The target is a DUF4402 domain-containing protein from Rheinheimera.

Target sequence: MSNYNLAALIFVVFFSFYSWPAYGDITVNQQLSFGKIAITSNASVSTTTVRRNGSQQSTNKILVVQSGEPAILQLSNFPIYTTMNLSANTPVSSAMGYGGTEQFTITALDMPASVKTDLAGQATLIIGGTLATSGLGGVYYNEAVYNIYLEIEFSY

Starting minibinder: SKKKFRLLVSADVIAFTRESLERLADSNDPDALELLEALLEEVERAAREKFPNGSEEEEERRDWRELIRLLRRLIRRARSRSGGGRGRARAAAQ

Backbone model:
């Protein structure tokens, strides 16, 4: 019998002893960012979209001064060769500002409907999205970094 | 099986209204002029990248020009307050 057959058997037995699943680690290698933007008016809705390929386009009154970037997530310690369905809780708005700060809304994500893990139980997920202003004139955004939390569900 | 994950998303709003930029320019904050100058440089660079041939006629180009014009006006106003227009009080305080 070849040494390759013994090594393969040892690996299979070793993984069997680790069959207690604390399944699924998700590491953020890059956060979804819409970059540095100027908003010259909020009289109507303006948007900016970061795509998975890294491009960014805006509408209306959002000027992109420095481009953002898509999120890059590393999935590990999931079951091997497993298809995971993705969904998100969009639209999601930022916390309501006080003293004249309006909310941003993430209206959609640019992500695949599913992702499949490899032979090592790993996958890479790249996520873009669309940010929208409220469009409510008379109230404006402050110069600040705005943070929005959203939830992604992996079903498998 | 299901797994939920919270993703943090960010946007850095660095300029958003004429009034807000005017307040910055009129402040006595010594960093205000430097910030306005850095912002203008970033905006001008981004505009050149966005409109490289200069011949595109779009509403977005107008909005970029208006922002650049505003920043230049405010920087001139802030410079006159910090360096030249207030007489000699700054150096005598050393």
């Amino acid at each position: 019998m070849s040494n390759y057959n013994l090594a393969a058997l040892i690996f299979v037995v070793f993984f069997s002893f680790y069959s207690w699943p604390a399944y699924g680690d998700i590491t953020v290698n890059q956060q979804l960012s819409f970059g540095k933007i100027a908003i010259t008016s909020n009289a109507s809705v303006s948007t900016t979209t970061v795509r998975r390929n890294g491009s960014q386009q805006s509408t209306n009154k959002i000027l992109v001064v420095q481009s953002g970037e898509p999120a890059i997530l590393q999935l590990s310690n999931f079951p091997i060769y497993t298809t995971m369905n993705l969904s998100a809780n969009t639209p999601v708005s930022s916390a309501m500002g006080y003293g004249g700060t309006e909310q941003f809304t993430i209206t959609a994500l640019d992500m695949p409907a599913s992702v499949k893990t490899d032979l090592a139980g790993q996958a890479t997920l790249i996520i873009g999205g669309t940010l929208a202003t409220s469009g409510l004139g008379g109230v404006y955004y402050n110069e600040a970094v705005y943070n929005i939390y959203l939830e992604i569900e992996f079903s498998y | 099986s299901k797994k939920k994950f919270r993703l943090l998303v960010s946007a850095d709003v660095i300029a958003f209204t004429r009034e807000s930029l005017e307040r910055l320019a009129d402040s006595n904050d010594p960093d205000a002029l430097e910030l306005l100058e850095a912002l203008l440089e970033e905006v001008e660079r981004a505009a050149r990248e966005k409109f490289p041939n200069g011949s595109e006629e779009e509403e977005e180009r107008r909005d970029w020009r208006e922002l650049i014009r505003l920043l230049r006006r405010l920087i001139r106003r802030a410079r006159s307050r910090s360096g030249g227009g207030r007489g000699r009080a700054r150096a005598a305080a050393q």

All structures and binding outcomes here come from prediction, and none has been measured.

## Round 1: Positions 11 and 16

The starting binder is our first template, the design to beat. Its Ala11 pairs backbones with target Tyr146, and its Phe16 rests against target Ile39 and Tyr140 through Glu143. What does Ala11→Tyr + Phe16→Trp do?

Result: Predicted binding is unchanged, and the template stays. Tyr11 reaches a hydrophobic pocket lined by target Phe34, Phe104, Leu131, Tyr146 and Ile148, while Trp16 hydrogen-bonds to the backbone of target Tyr141. These contacts bring no net gain.

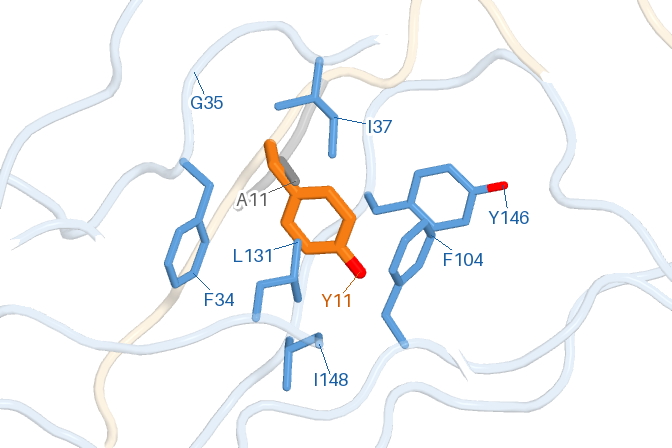
Ala11→Tyr near target Phe34, Phe104 and Tyr146, with the old side chain gray, the new one orange and target residues blue. Throughout, dashed lines are the polar contacts of just the one model drawn; only those that persist from model to model count as bonds in the text.

## Round 2: Position 9

Binder Val9 sits among target Leu32, Phe34 and Leu150. How does the polar substitution Val9→Ser fare?

Result: It is predicted to be tolerated, without displacing the template. Ser9 gives up Phe34 and Leu150 but adds a hydrogen bond to the target's Ile148 backbone, which may compensate.

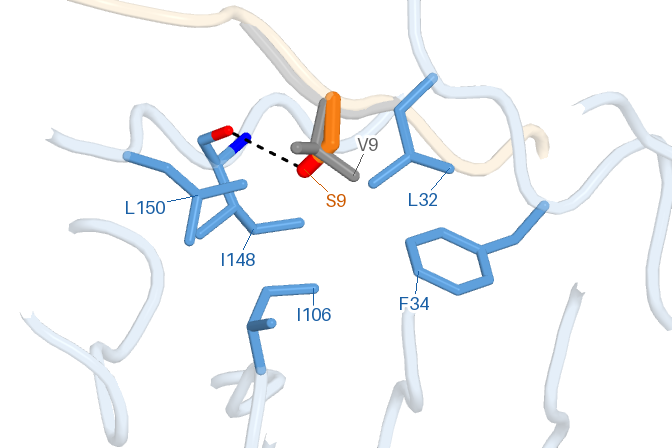
Val9→Ser beside target Leu32, Phe34 and Ile148.

## Round 3: Position 16

Binder Phe16 lies along the target loop from Tyr140 to Glu143. What follows from Phe16→Thr?

Result: Predicted affinity is higher, making this the new template. Thr16 loses target Ile39 and Tyr140 but hydrogen-bonds to Glu143. A small polar residue plausibly suits this partly polar loop.

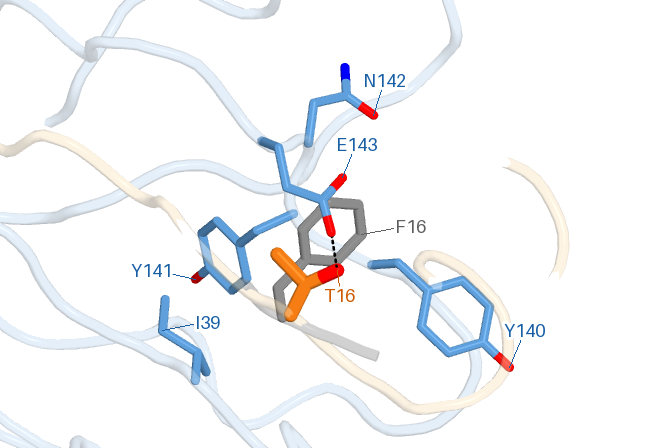
Phe16→Thr near target Tyr141, Asn142 and Glu143.

## Round 4: Positions 19 and 42

In the binder's helices, Glu19 has no lasting partner, and Glu42 forms a salt bridge with target Lys36. What about Glu19→Arg + Glu42→Leu?

Result: The pair scores below the template and is dropped. Arg19 only grazes target Tyr140, and Leu42 trades the bridge for contact with target Val65. That trade may be costly, although binder Asp12 now bridges to Lys36 and neither mutation is tested alone.

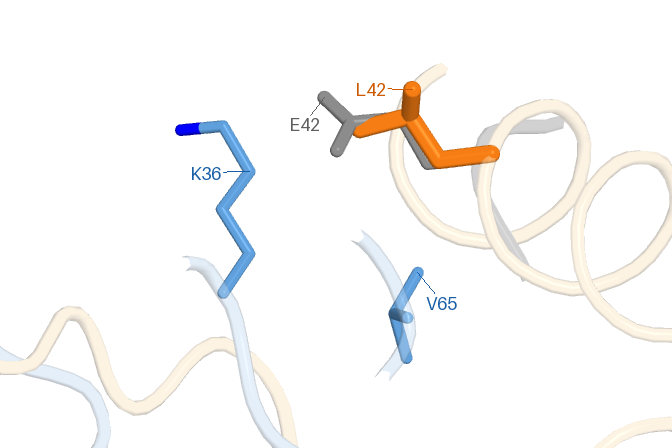
Glu42→Leu with target Lys36 and Val65.

## Round 5: Position 14

Binder Ile14 leans on target Lys36 and Val65. How does Ile14→Phe compare?

Result: Predicted binding is reduced, so Ile14 stays. The ring keeps Lys36 but loses Val65, suggesting that a branched aliphatic side chain fits this spot better.

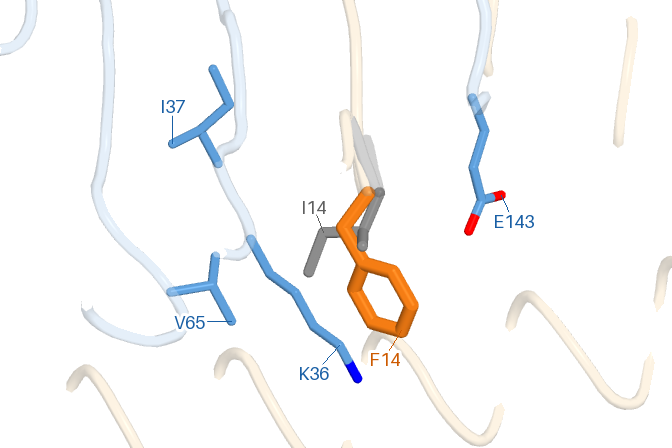
Ile14→Phe near target Lys36, Ile37 and Val65.

## Round 6: Positions 1 and 17

Binder Ser1 and Thr17 make backbone hydrogen bonds with target Tyr156 and Ile39, respectively. What comes of Ser1→Ala + Thr17→Leu?

Result: The combination is computed to be unfavorable and is set aside. Ala1 preserves the old contacts, whereas Leu17 loses the Ile39 bond and touches target Tyr140. Position 17 is therefore the likelier cause.

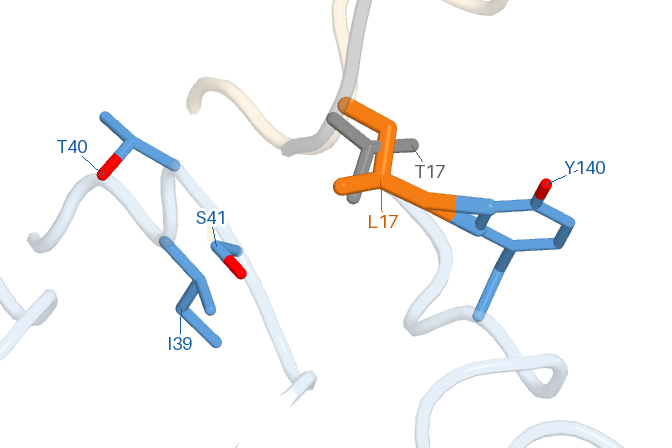
Thr17→Leu near target Ile39 and Tyr140.

## Round 7: Position 64

From the binder's third helix, Trp64 covers target Leu63, Val64 and Val65. What happens with Trp64→Val?

Result: Predicted affinity is lower, and Trp64 remains. The binder's new valine makes no persistent target contact, probably being too short to reach this hydrophobic patch.

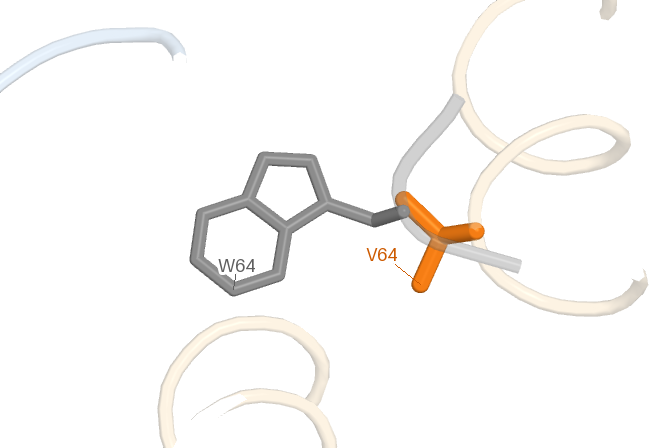
Trp64→Val, with the old binder overlaid on the new pose and no target residue near enough to draw.

## Round 8: Positions 9 and 15

Binder Val9 contacts target Leu32, Phe34 and Leu150, while binder Ala15 touches target Ala38. What is the effect of Val9→Trp + Ala15→Phe?

Result: This is predicted to be damaging, so the template stands. Trp9 extends to target Ile106 and Leu131, and Phe15 adds target Thr40, but binder Leu7 loses target Leu150. The extra bulk may disturb neighboring packing.

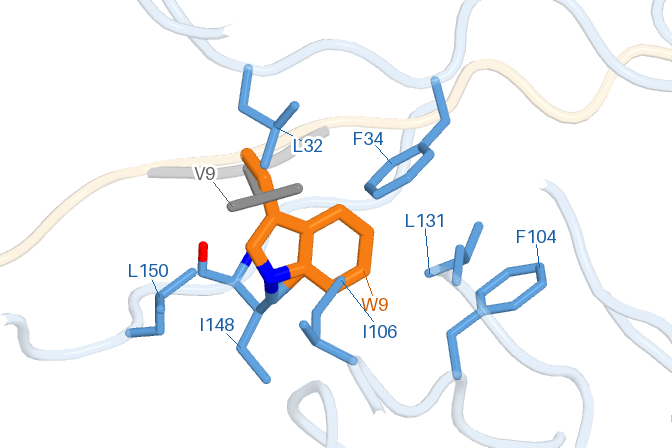
Val9→Trp among target Leu32, Phe34, Ile106 and Leu131.

## Round 9: Positions 16 and 17

Binder Thr16 hydrogen-bonds to target Glu143, and binder Thr17 pairs with the target's Ile39 backbone. Where does Thr16→Phe + Thr17→Ser lead?

Result: Predicted binding is greatly improved, and this becomes the template. The binder's strand slides by two residues, so its Leu7 pairs with target Ile152 instead of Leu150. Phe16 now pairs with target Ile37 and Ile39 and packs against Lys36, Ala38 and Val65. Ser17 hydrogen-bonds to the target's Tyr141 backbone.

Since Phe16 restores the original residue, Ser17 alone separates this design from the start. Serine apparently favors the new register, or strand alignment, which gives phenylalanine a different seat.

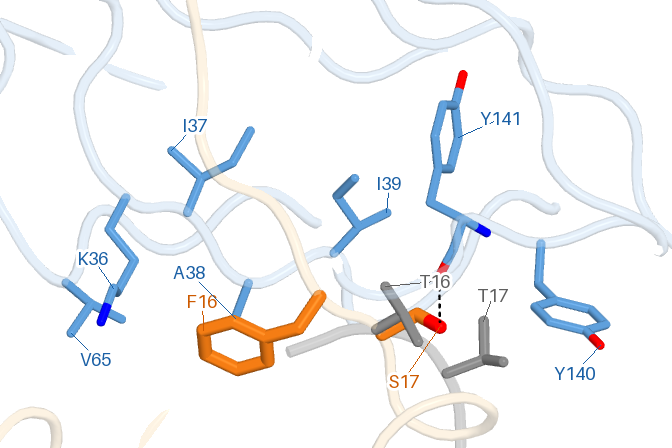
Thr16→Phe + Thr17→Ser near target Ile37, Ile39, Val65 and Tyr141.

## Round 10: Positions 4 and 63

Binder Lys4 touches target Ser155, and binder Asp63 forms a salt bridge with target Lys61. How does Lys4→Arg + Asp63→Thr perform?

Result: It scores far below the template and is discarded. Arg4 bridges to target Glu153, while Thr63 keeps contact with target Leu63 but loses Lys61. Binder Ser1 again pairs with target Tyr156, suggesting a slip toward the old register that either mutation could cause.

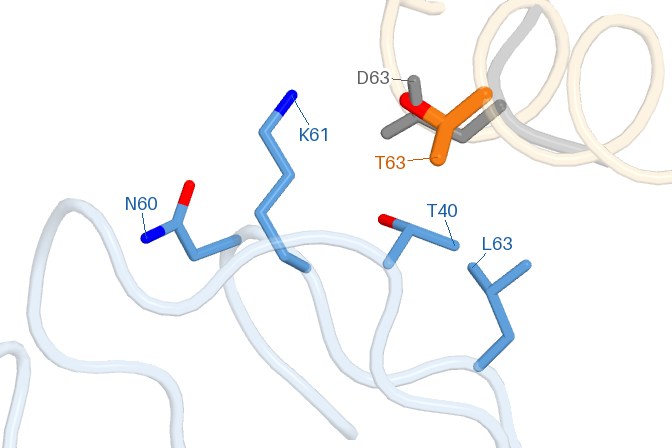
Asp63→Thr near target Lys61 and Leu63.

## Round 11: Position 8

Binder Leu8, midway along the strand, rests on target Tyr149. What does Leu8→Gly change?

Result: Predicted affinity is much lower, so Leu8 is kept. Gly8 only brushes the target, and the pose moves, returning binder Ser1 to target Tyr156. Glycine removes packing and adds flexibility, both likely to loosen the register.

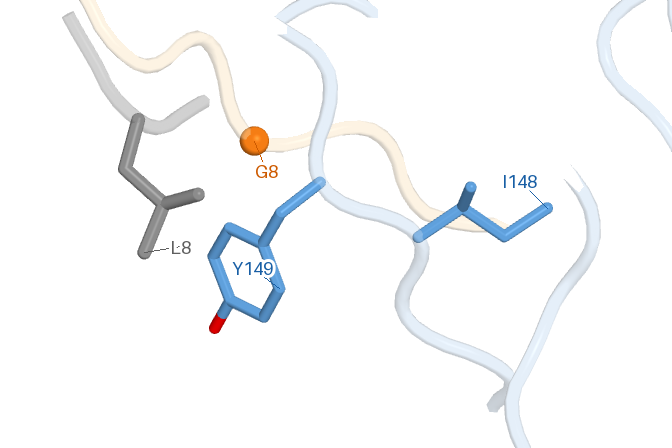
Leu8→Gly near target Ile148 and Tyr149, with the old binder overlaid on the new pose.

## Round 12: Position 7

Binder Leu7 nestles against target Ile26, Leu73 and Phe154. How does its isomer fare in Leu7→Ile?

Result: The mutation is computed to be neutral, leaving the template as it is. Ile7 keeps Ile26 and Phe154, while binder Val9 picks up Leu73. Either aliphatic shape seems adequate.

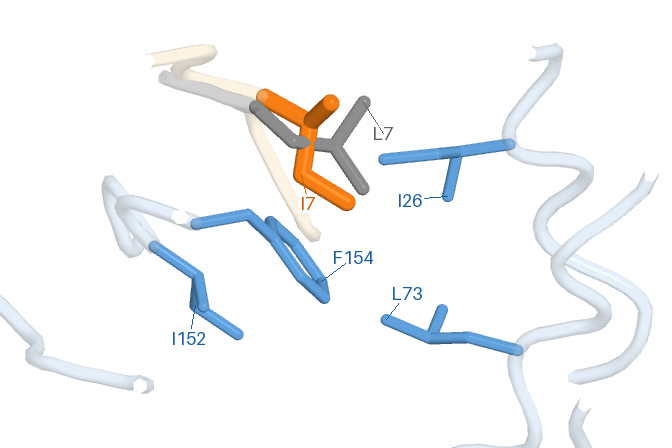
Leu7→Ile among target Ile26, Leu73 and Phe154.

## Round 13: Positions 13 and 35

Binder Val13 occupies the pocket of target Phe34, Ile37, Phe104, Leu131 and Tyr146, while binder Leu35 has no regular target contact. What does Val13→Phe + Leu35→Arg bring?

Result: The pair is predicted to be advantageous and becomes the template. Phe13 additionally reaches target Ile148, and Arg35 forms a salt bridge with target Glu143. Fuller packing, charge pairing or both may be responsible.

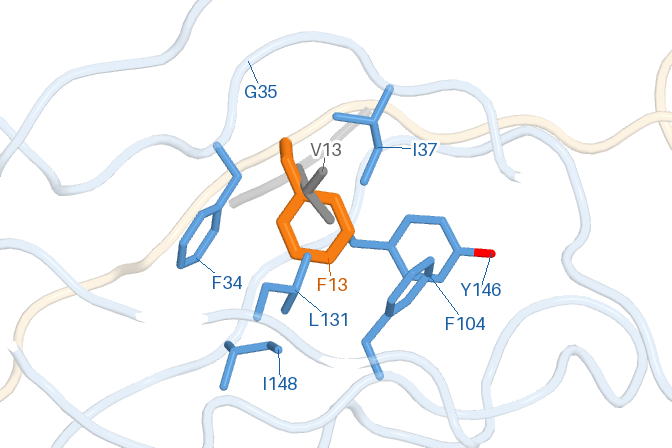
Val13→Phe among target Phe34, Phe104, Tyr146 and Ile148.

## Round 14: Position 14

In the current register, binder Ile14 lies against target Lys36 and Val145. What does Ile14→Phe do here?

Result: Predicted binding is unchanged, and Ile14 is retained. Phe14 keeps Lys36 and exchanges Val145 for target Glu143 and Ala144. Unlike in round 5, this position has no Val65 contact to lose, which may explain the tolerance.

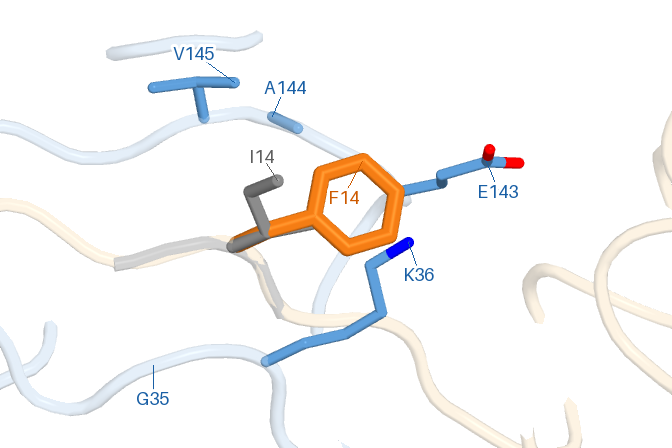
Ile14→Phe near target Lys36, Glu143 and Ala144.

## Round 15: Positions 17 and 67

Binder Ser17 hydrogen-bonds to the target's Tyr141 backbone, and binder Leu67 packs against target Leu63. What follows from Ser17→Leu + Leu67→Glu?

Result: This is computed to be highly unfavorable and is not kept. Leu17 touches target Thr40 and Tyr140 without the hydrogen bond, and Glu67 leaves Leu63 for Thr40. Either loss might explain the pose moving back toward its earlier register.

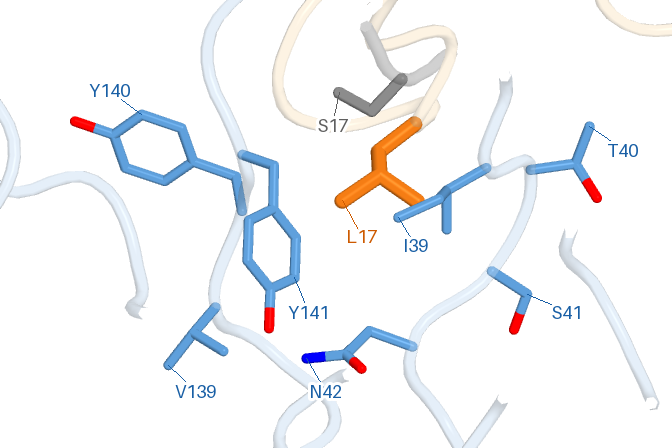
Ser17→Leu near target Thr40, Tyr140 and Tyr141.

## What the target wants

The best design comes from round 13 and carries Val13→Phe + Thr17→Ser + Leu35→Arg, with predicted binding far above the start.

Final sequence: SKKKFRLLVSADFIAFSRESLERLADSNDPDALERLEALLEEVERAAREKFPNGSEEEEERRDWRELIRLLRRLIRRARSRSGGGRGRARAAAQ

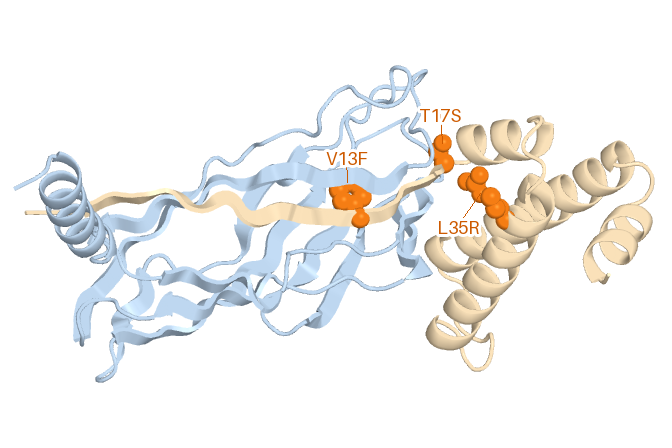
The final complex, with the target pale blue, the binder pale orange and side chains that differ from the start as orange spheres.

The predictions favor a binder strand spanning residues 3 to 17, paired with the target's backbone along Ala144 to Tyr156 and Leu32 to Ile39. Register appears to matter most, since the large changes in predicted affinity all accompany a change of pose.

On the binder, the favored pattern is hydrophobic at positions 5, 7 and 9, with Phe13 in the target's Phe34 pocket, Phe16 against target Val65, and small, polar Ser17 beside target Tyr141. Position 7 accepts leucine or isoleucine, and position 14 isoleucine or phenylalanine. From the helices, bulky Trp64 and aliphatic Leu67 cover the patch around target Leu63, while binder Arg35, Glu42 and Asp63 complement target Glu143, Lys36 and Lys61, respectively.

The predictions disfavor glycine at binder position 8 and valine at 64. With less certainty, because these mutations come in pairs, they also disfavor leucine at 17, added bulk at 9 and 15 in the original register, glutamate at 67, and removing the acids at 42 or 63.